The target is a sterol carrier protein from Actinomycetes.

Target sequence: MPFTDTADATHYLASVFQAGFDDPEISPALAKSGLVLRMDVTEPELVMTVDLVNQTIHTGDSDSGAPEANMTLGLTADTANRFWQGKVSVPLAVARGQIKLGGALPKLIALLPSAKPIQQRYVATLAADGRADLIA

Starting minibinder sequence: NPLDIFTKEEEERFFIELKNSIKERLGEEKYGEFSEEELKKILRNLQRSVAERGFAKDKDELMRAFFNHMSVEEFKEFLKED

Co-folded model of the target and the binder:
């Protein structure tokens, strides 16, 4: 497993969305997507709801604040980590079942240009944190 | 059969759509890199992927998204699937 535990996975896999929300060059496109993503990550287990419209992140199974998702993504933490390193083709991963998509694939693909700037910095973040163990 | 969510007419329509998408989007040269048998295998593998996910009401949108967004290299990699 690339991540030590759920807290380790949450730290990195939520921070990429927060980086998009904090970047004025990225944030407007995320808000315009209309998407609320539920991510069911495994190995380790992490459930995360990312509201791209209101730009909030809800982790765990807290039922008090998480909005209803209109897209679901099921994937391993390794697949998510490799995606943020630019090593995963989304259409191919969906076709092969590496990403279990509930919702419209064209809407997911439309987000990929917004992810690109974050992907370009993700490996440097791992290196700066001393996490060469996560670098694929 | 629960995995048989595509009618014969739908399969024939999707095959035409697959061929047209590759030809129009990727060009005649790239289209010519695929045999008829390879294109049928691509279609069969994509249909199996959609059927295994159990989202029959999304099947048209998913199939067209695959046709419209996969690169030549991705189609070729997908042919290595059984």
């Amino acid at each position: 497993m690339p991540f030590t535990d759920t807290a380790d996975a949450t730290h990195y896999l939520a921070s990429v969305f927060q980086a998009g929300f904090d970047d004025p060059e990225i944030s407007p496109a995320l808000a315009k997507s209309g998407l609320v993503l539920r991510m069911d990550v495994t190995e380790p287990e992490l459930v995360m709801t990312v509201d791209l419209v209101n730009q909030t992140i809800h982790t765990g199974d807290s039922d008090s604040g998480a909005p209803e998702a209109n897209m679901t993504l099921g994937l391993t933490a390794d697949t998510a980590n490799r995606f943020w390193q630019g090593k995963v083709s989304v259409p191919l991963a969906v076709a092969r079942g590496q990403i279990k998509l509930g919702g419209a694939l064209p809407k997911l693909i439309a987000l990929l240009p917004s992810a690109k700037p974050i992907q370009q910095r993700y490996v440097a973040t791992l290196a700066a944190d001393g996490r060469a163990d996560l670098i694929a | 059969n629960p995995l048989d969510i595509f009618t014969k007419e739908e399969e024939e329509r999707f095959f035409i759509e697959l061929k047209n998408s590759i030809k129009e989007r990727l060009g005649e040269e790239k289209y010519g890199e695929f045999s008829e048998e390879e294109l049928k295998k691509i279609l069969r593998n994509l249909q199996r992927s959609v059927a295994e996910r159990g989202f029959a009401k999304d099947k048209d949108e998913l199939m067209r998204a695959f046709f419209n967004h996969m690169s030549v290299e991705e189609f070729k990699e997908f042919l290595k699937e059984d």

All structures and binding outcomes here are computed predictions, and none has been measured.

Q: Does binding survive the binder replacements Glu74→Phe/Glu81→Ile intact?

A: No, it is predicted to weaken. In the starting binder, Glu74 on helix 5 hydrogen-bonds to target Ser89, and the loop residue Glu81 forms a salt bridge with target Arg96. Hydrophobic side chains can make neither interaction, which may explain the loss, though the mutant cannot be placed reliably on the target. The starting design remains the parent sequence.

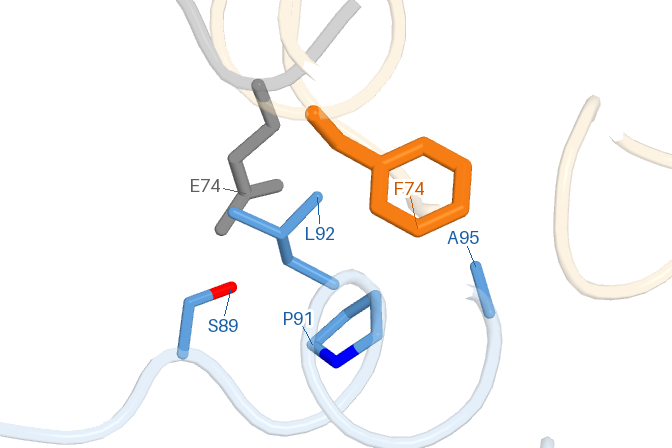
Glu74→Phe overlaid on the parent's pose, with the old side chain gray, the new one orange, and target Ser89, Pro91, Leu92 and Ala95 blue. The close-ups each come from a single predicted structure, whose polar contacts are dashed; a bond that most other predictions lack is treated as absent in the text.

Q: Does Ser49→Trp/Met70→Leu render the binder less effective at binding the target?

A: Yes, less effective by prediction, so both are dropped. Ser49 on helix 3 rests against target Ala95 and hydrogen-bonds to its backbone, while the loop residue Met70 grazes target Pro91 and Leu92. Tryptophan may be too bulky for serine's place, but the mutant's binding mode is uncertain and either replacement could be responsible.

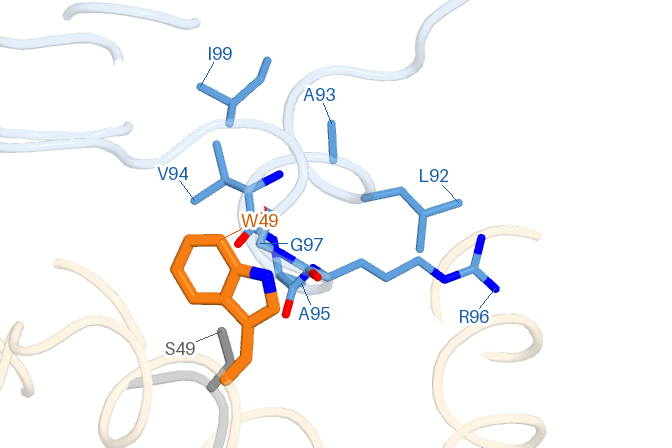
Ser49→Trp overlaid on the parent's pose, near target Val94, Ala95 and Arg96.

Q: Is Glu74→Asp harmful or helpful?

A: Helpful, apparently, with a large predicted gain. Aspartate keeps the hydrogen bond to target Ser89 and shifts its packing from that residue to target Leu92, while binder Glu77 loses a backbone hydrogen bond to target Arg96. The shorter acid may seat helix 5 better in this particular background. This mutant becomes the parent sequence.

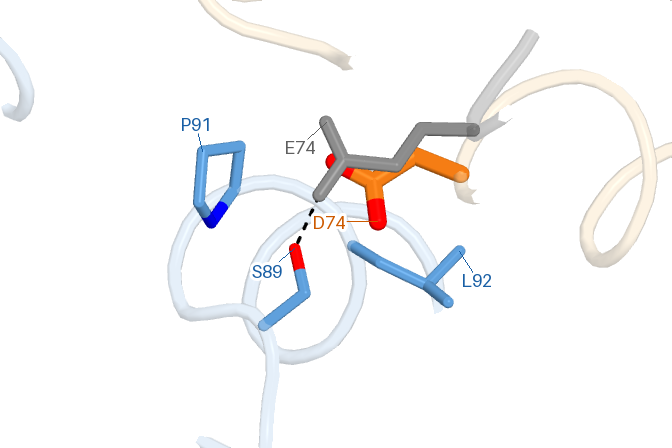
Glu74→Asp beside target Ser89, Pro91 and Leu92.

Q: Does Asp74→Glu/Glu81→Ile do anything to binding at all?

A: Yes, it greatly weakens predicted binding, and the pair is discarded. The first replacement undoes the previous gain, and the second removes the charge that pairs with target Arg96. No dependable complex emerges, and since the reversal alone could explain the drop, the cost of isoleucine is unclear.

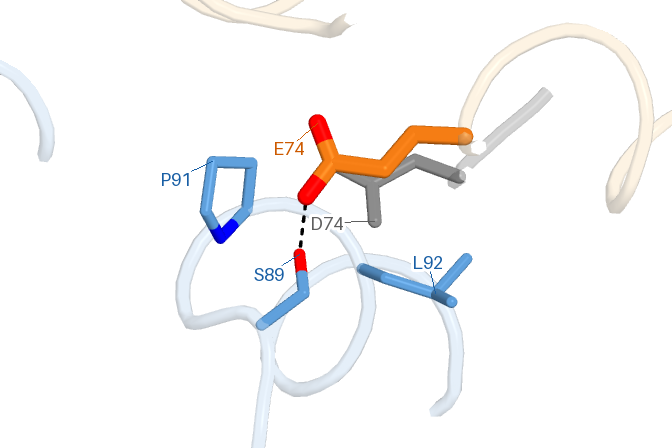
Asp74→Glu beside target Ser89, Pro91 and Leu92.

Q: Would Asn20→Glu be considered an affinity-maturing change?

A: No, predicted affinity stays flat. Position 20 lies on binder helix 1, where neither side chain makes lasting contact with the target, so the added charge presumably has no partner. The parent sequence keeps Asn20.

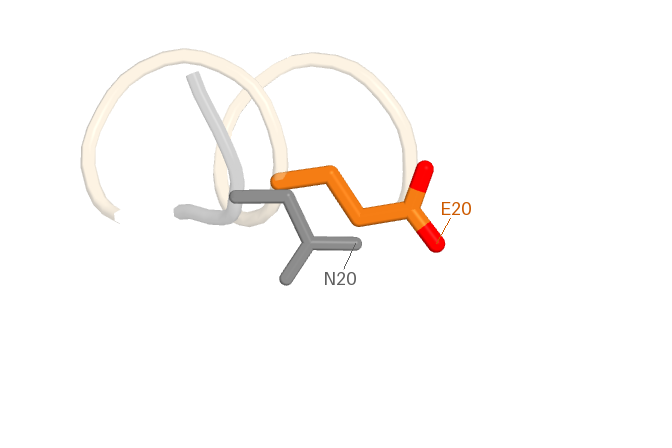
Asn20→Glu, with no target residue close enough to draw.

Q: Does binding survive Arg53→Glu intact?

A: No, it is predicted to weaken sharply, so Arg53 stays. From helix 3, this arginine lies against target Arg96 and hydrogen-bonds to its backbone. Glutamate is shorter and cannot donate a hydrogen bond to a backbone carbonyl, a plausible cause, although the mutant's placement is unresolved. A nearby target arginine does not automatically call for an acid.

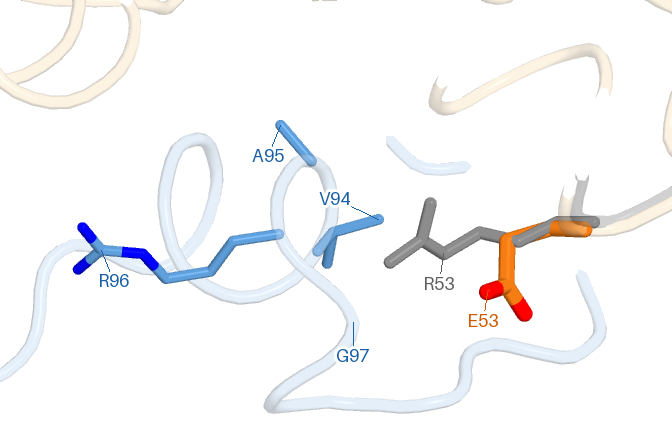
Arg53→Glu overlaid on the parent's pose, near target Ala95, Arg96 and Gly97.

Q: Does Asp74→Gly/Glu81→Lys make the binder less effective?

A: Yes, much less effective in the prediction, and neither replacement is kept. Glycine removes the side chain that meets target Ser89 and Leu92 and may loosen helix 5. Lysine puts a positive charge where Glu81 pairs with target Arg96. Either could hurt, and there is no trustworthy structure to distinguish them.

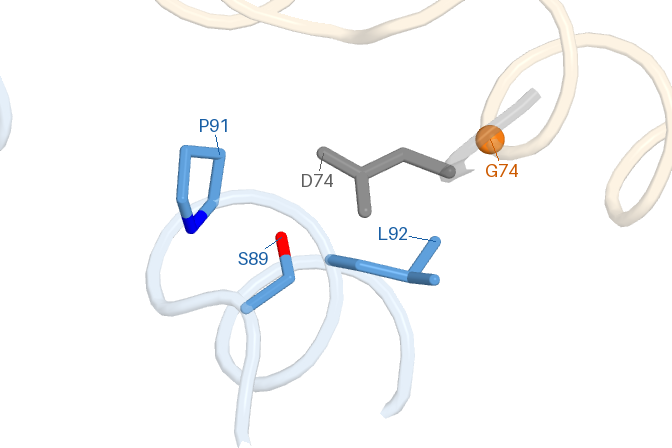
Asp74→Gly beside target Ser89, Pro91 and Leu92.

Q: Is Arg53→Leu/Glu77→Asp harmful or helpful?

A: Harmful, apparently, with a large computed loss, so the parent sequence stands. Leucine cannot reproduce the hydrogen bond from Arg53 to the backbone of target Arg96. On helix 5, aspartate may fall short of target Leu92, which Glu77 touches. Both explanations are inferences, since the mutant has no well-defined bound position.

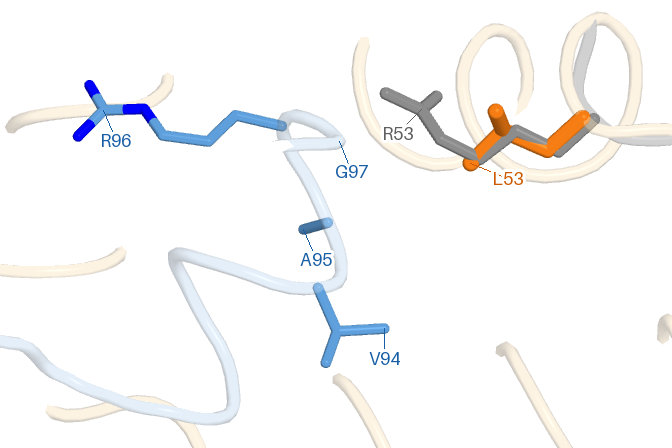
Arg53→Leu overlaid on the parent's pose, near target Ala95, Arg96 and Gly97.

Q: Does Phe55→Tyr/Ala65→Phe do anything to binding at all?

A: Yes, it strengthens predicted binding. The loop residue Phe55 only brushes target Leu101, whereas tyrosine settles against this strand residue and hydrogen-bonds to its backbone. On helix 4, Ala65 touches target Leu105 and Pro106, while phenylalanine reaches a hydrophobic patch formed by target Val90, Pro91, Ile109 and Leu112.

Nearby, binder Phe66 and Met70 gain contact with target Pro91, and binder Arg53 adds a hydrogen bond to the backbone of target Ala95. Binder Phe66 and His69 leave target Leu105 and Ile109, respectively. Either replacement could supply the benefit, and both enter the parent sequence.

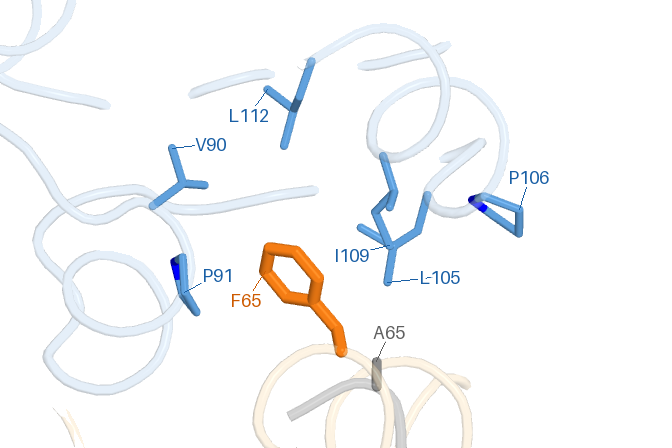
Ala65→Phe among target Val90, Pro91, Leu105, Pro106, Ile109 and Leu112.

Q: Would Leu62→Val count as an affinity-maturing change?

A: No, modelled affinity stays about level, and Leu62 is retained. The smaller side chain on helix 4 nearly loses touch with target Leu105. Binder Glu61 and Phe65 pick up that residue, which may compensate, and Phe65 also trades target Leu112 for Val94.

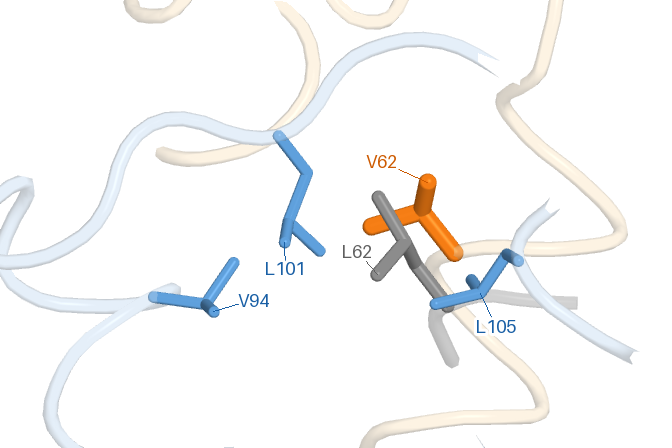
Leu62→Val near target Val94, Leu101 and Leu105.

Q: Does binding survive Met70→Val intact?

A: No, predicted binding falls steeply, so Met70 stays. Valine still touches target Pro91, as methionine does, but binder His69 loses that proline and binder Phe78 loses target Arg96. A short, branched residue in this loop may displace its neighbours, though the contacts only partly explain so large a loss.

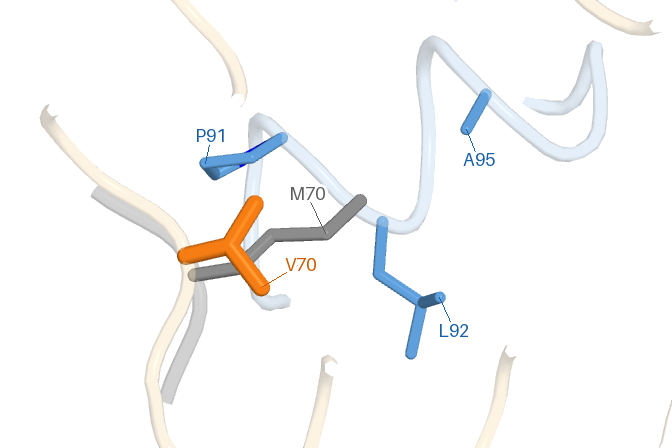
Met70→Val near target Pro91, Leu92 and Ala95.

Q: Does Tyr55→Phe/Met70→Lys render the binder less effective?

A: Yes, it is expected to be far less effective, and both replacements are rejected. Phenylalanine lacks the hydroxyl that bonds to the backbone of target Leu101, and lysine brings a charge to the nonpolar contact with target Pro91. The mutant's structure on the target is uncertain, and the two effects cannot be separated.

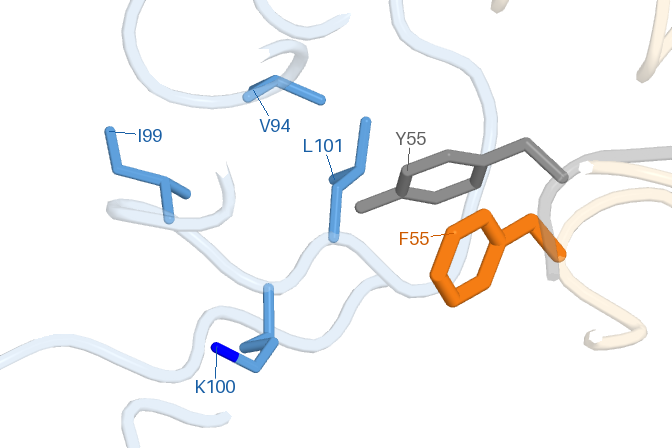
Tyr55→Phe near target Val94, Ile99, Lys100 and Leu101.

Q: Is Lys41→Arg/Arg44→Lys harmful or helpful?

A: Neither, apparently, as computed binding hardly moves. Both replacements preserve positive charge on helix 3, and neither position engages the target consistently before or after. The parent sequence is unchanged.

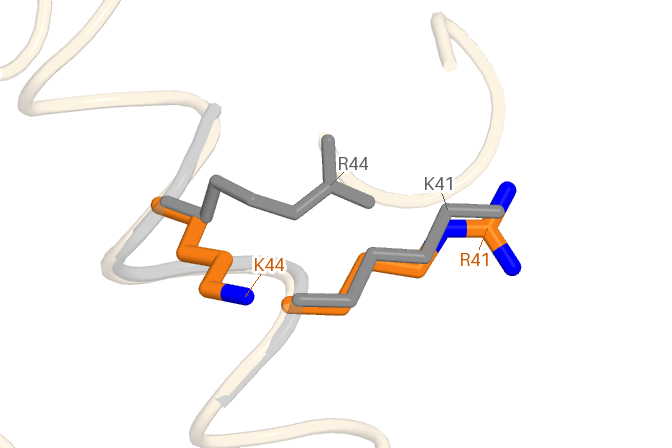
Lys41→Arg/Arg44→Lys, with no target residue near enough to show.

Q: Does Thr7→Ser/Arg44→Lys do anything to binding at all?

A: Not really, it is predicted to be neutral. These conservative replacements, in a loop and on helix 3, involve no persistent target contact, which probably explains the result. Neither is carried forward.

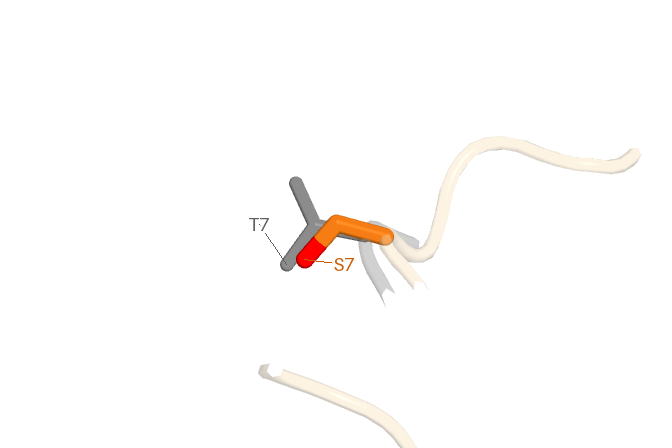
Thr7→Ser, with no target residue close enough to draw.

Q: Would Glu61→Ile be considered an affinity-maturing change?

A: Yes, it is predicted to mature affinity. Glu61 on helix 4 only skims target Leu105, whereas isoleucine packs against target Pro106. Binder Asp58 also gains contact with target Leu105, although binder Phe78 loses target Arg96. A hydrophobic side chain probably suits this nonpolar stretch of target helix better than a carboxylate does. Ile61 joins the parent sequence.

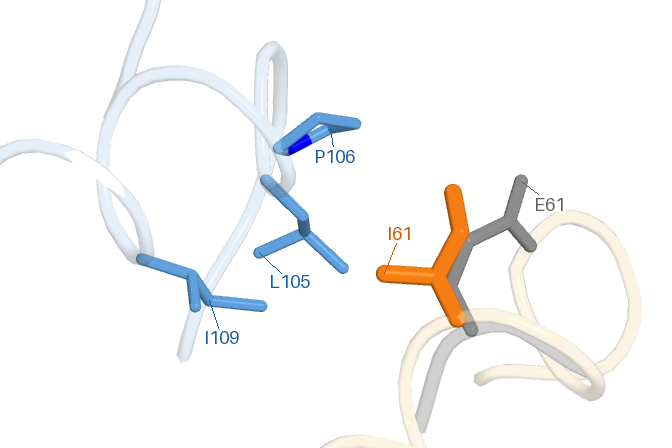
Glu61→Ile beside target Leu105, Pro106 and Ile109.

Q: Does binding survive Asp74→Glu intact?

A: Yes, essentially intact in the prediction. Both acids now hydrogen-bond to target Ser89 and lean on target Leu92, a contact glutamate lacks in the starting design. Aspartate's earlier advantage therefore seems to depend on the rest of the interface. The parent sequence keeps Asp74.

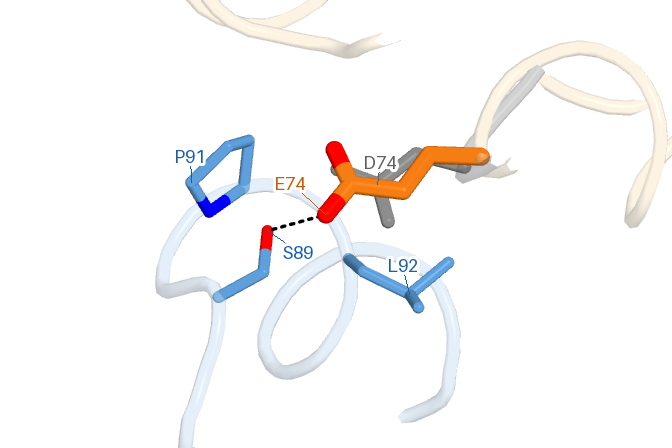
Asp74→Glu near target Ser89, Pro91 and Leu92.

Q: Does Arg53→Met render the binder less effective at binding the target?

A: Yes, less effective as modelled, so Arg53 remains. Arginine hydrogen-bonds to the backbone of target Ala95 and Arg96 and lies against target Arg96 and Gly97, while methionine merely contacts target Ala95. Binder Phe78 and Glu81 gain packing against target Arg96, and binder Glu77 loses target Leu92. The new packing apparently cannot replace the hydrogen bonds.

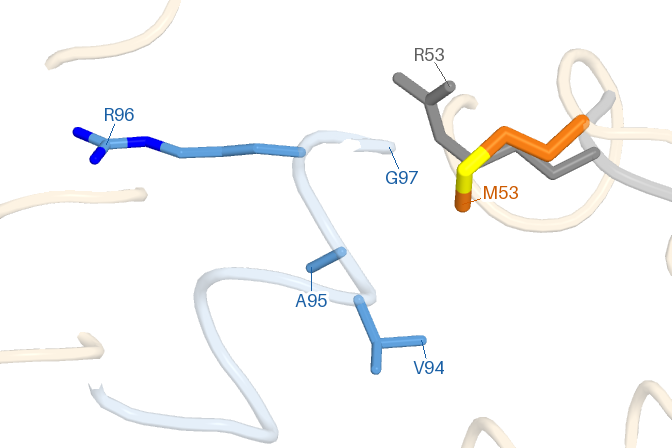
Arg53→Met near target Val94, Ala95, Arg96 and Gly97.

The best design of the series carries Phe55→Tyr/Glu61→Ile/Ala65→Phe/Glu74→Asp. It has a confidently modelled interface and is predicted to bind far better than the starting design.

Final sequence: NPLDIFTKEEEERFFIELKNSIKERLGEEKYGEFSEEELKKILRNLQRSVAERGYAKDKDILMRFFFNHMSVEDFKEFLKED

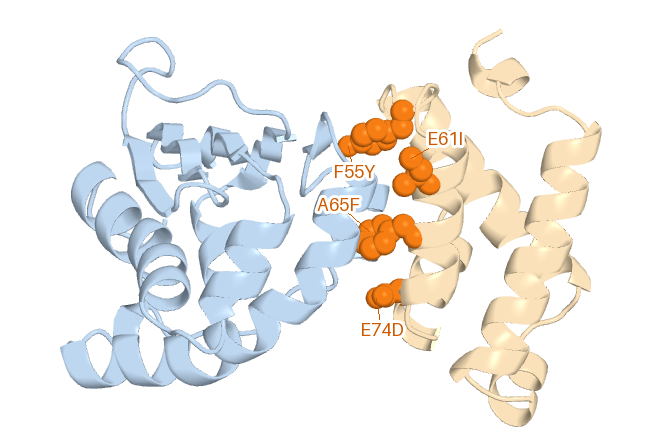
The whole final complex, with the target pale blue, the binder pale orange and the side chains that differ from the start as orange spheres.

The predictions favor a hydrophobic face on binder helix 4, with Ile61 against target Pro106, leucine or valine at 62 near target Leu105, and Phe65 and Phe66 covering the nonpolar surface around target Pro91. Next to these, they favor a long, nonpolar Met70 on that proline, while binder Phe78 covers target Leu92 and Ala95.

Around this face, they favor polar groups that reach the target backbone: a small Ser49 at target Ala95, Arg53 at target Ala95 and Arg96, and Tyr55 at target Leu101, although the benefit of Tyr55 is seen only together with Phe65. The best design also keeps acids at 74 and 81 for target Ser89 and Arg96. The clearest things to avoid are glutamate or methionine at 53 and valine at 70. Bulk at 49 and loss of the acids at 74 and 81 also look unfavorable, but only on the evidence of paired replacements.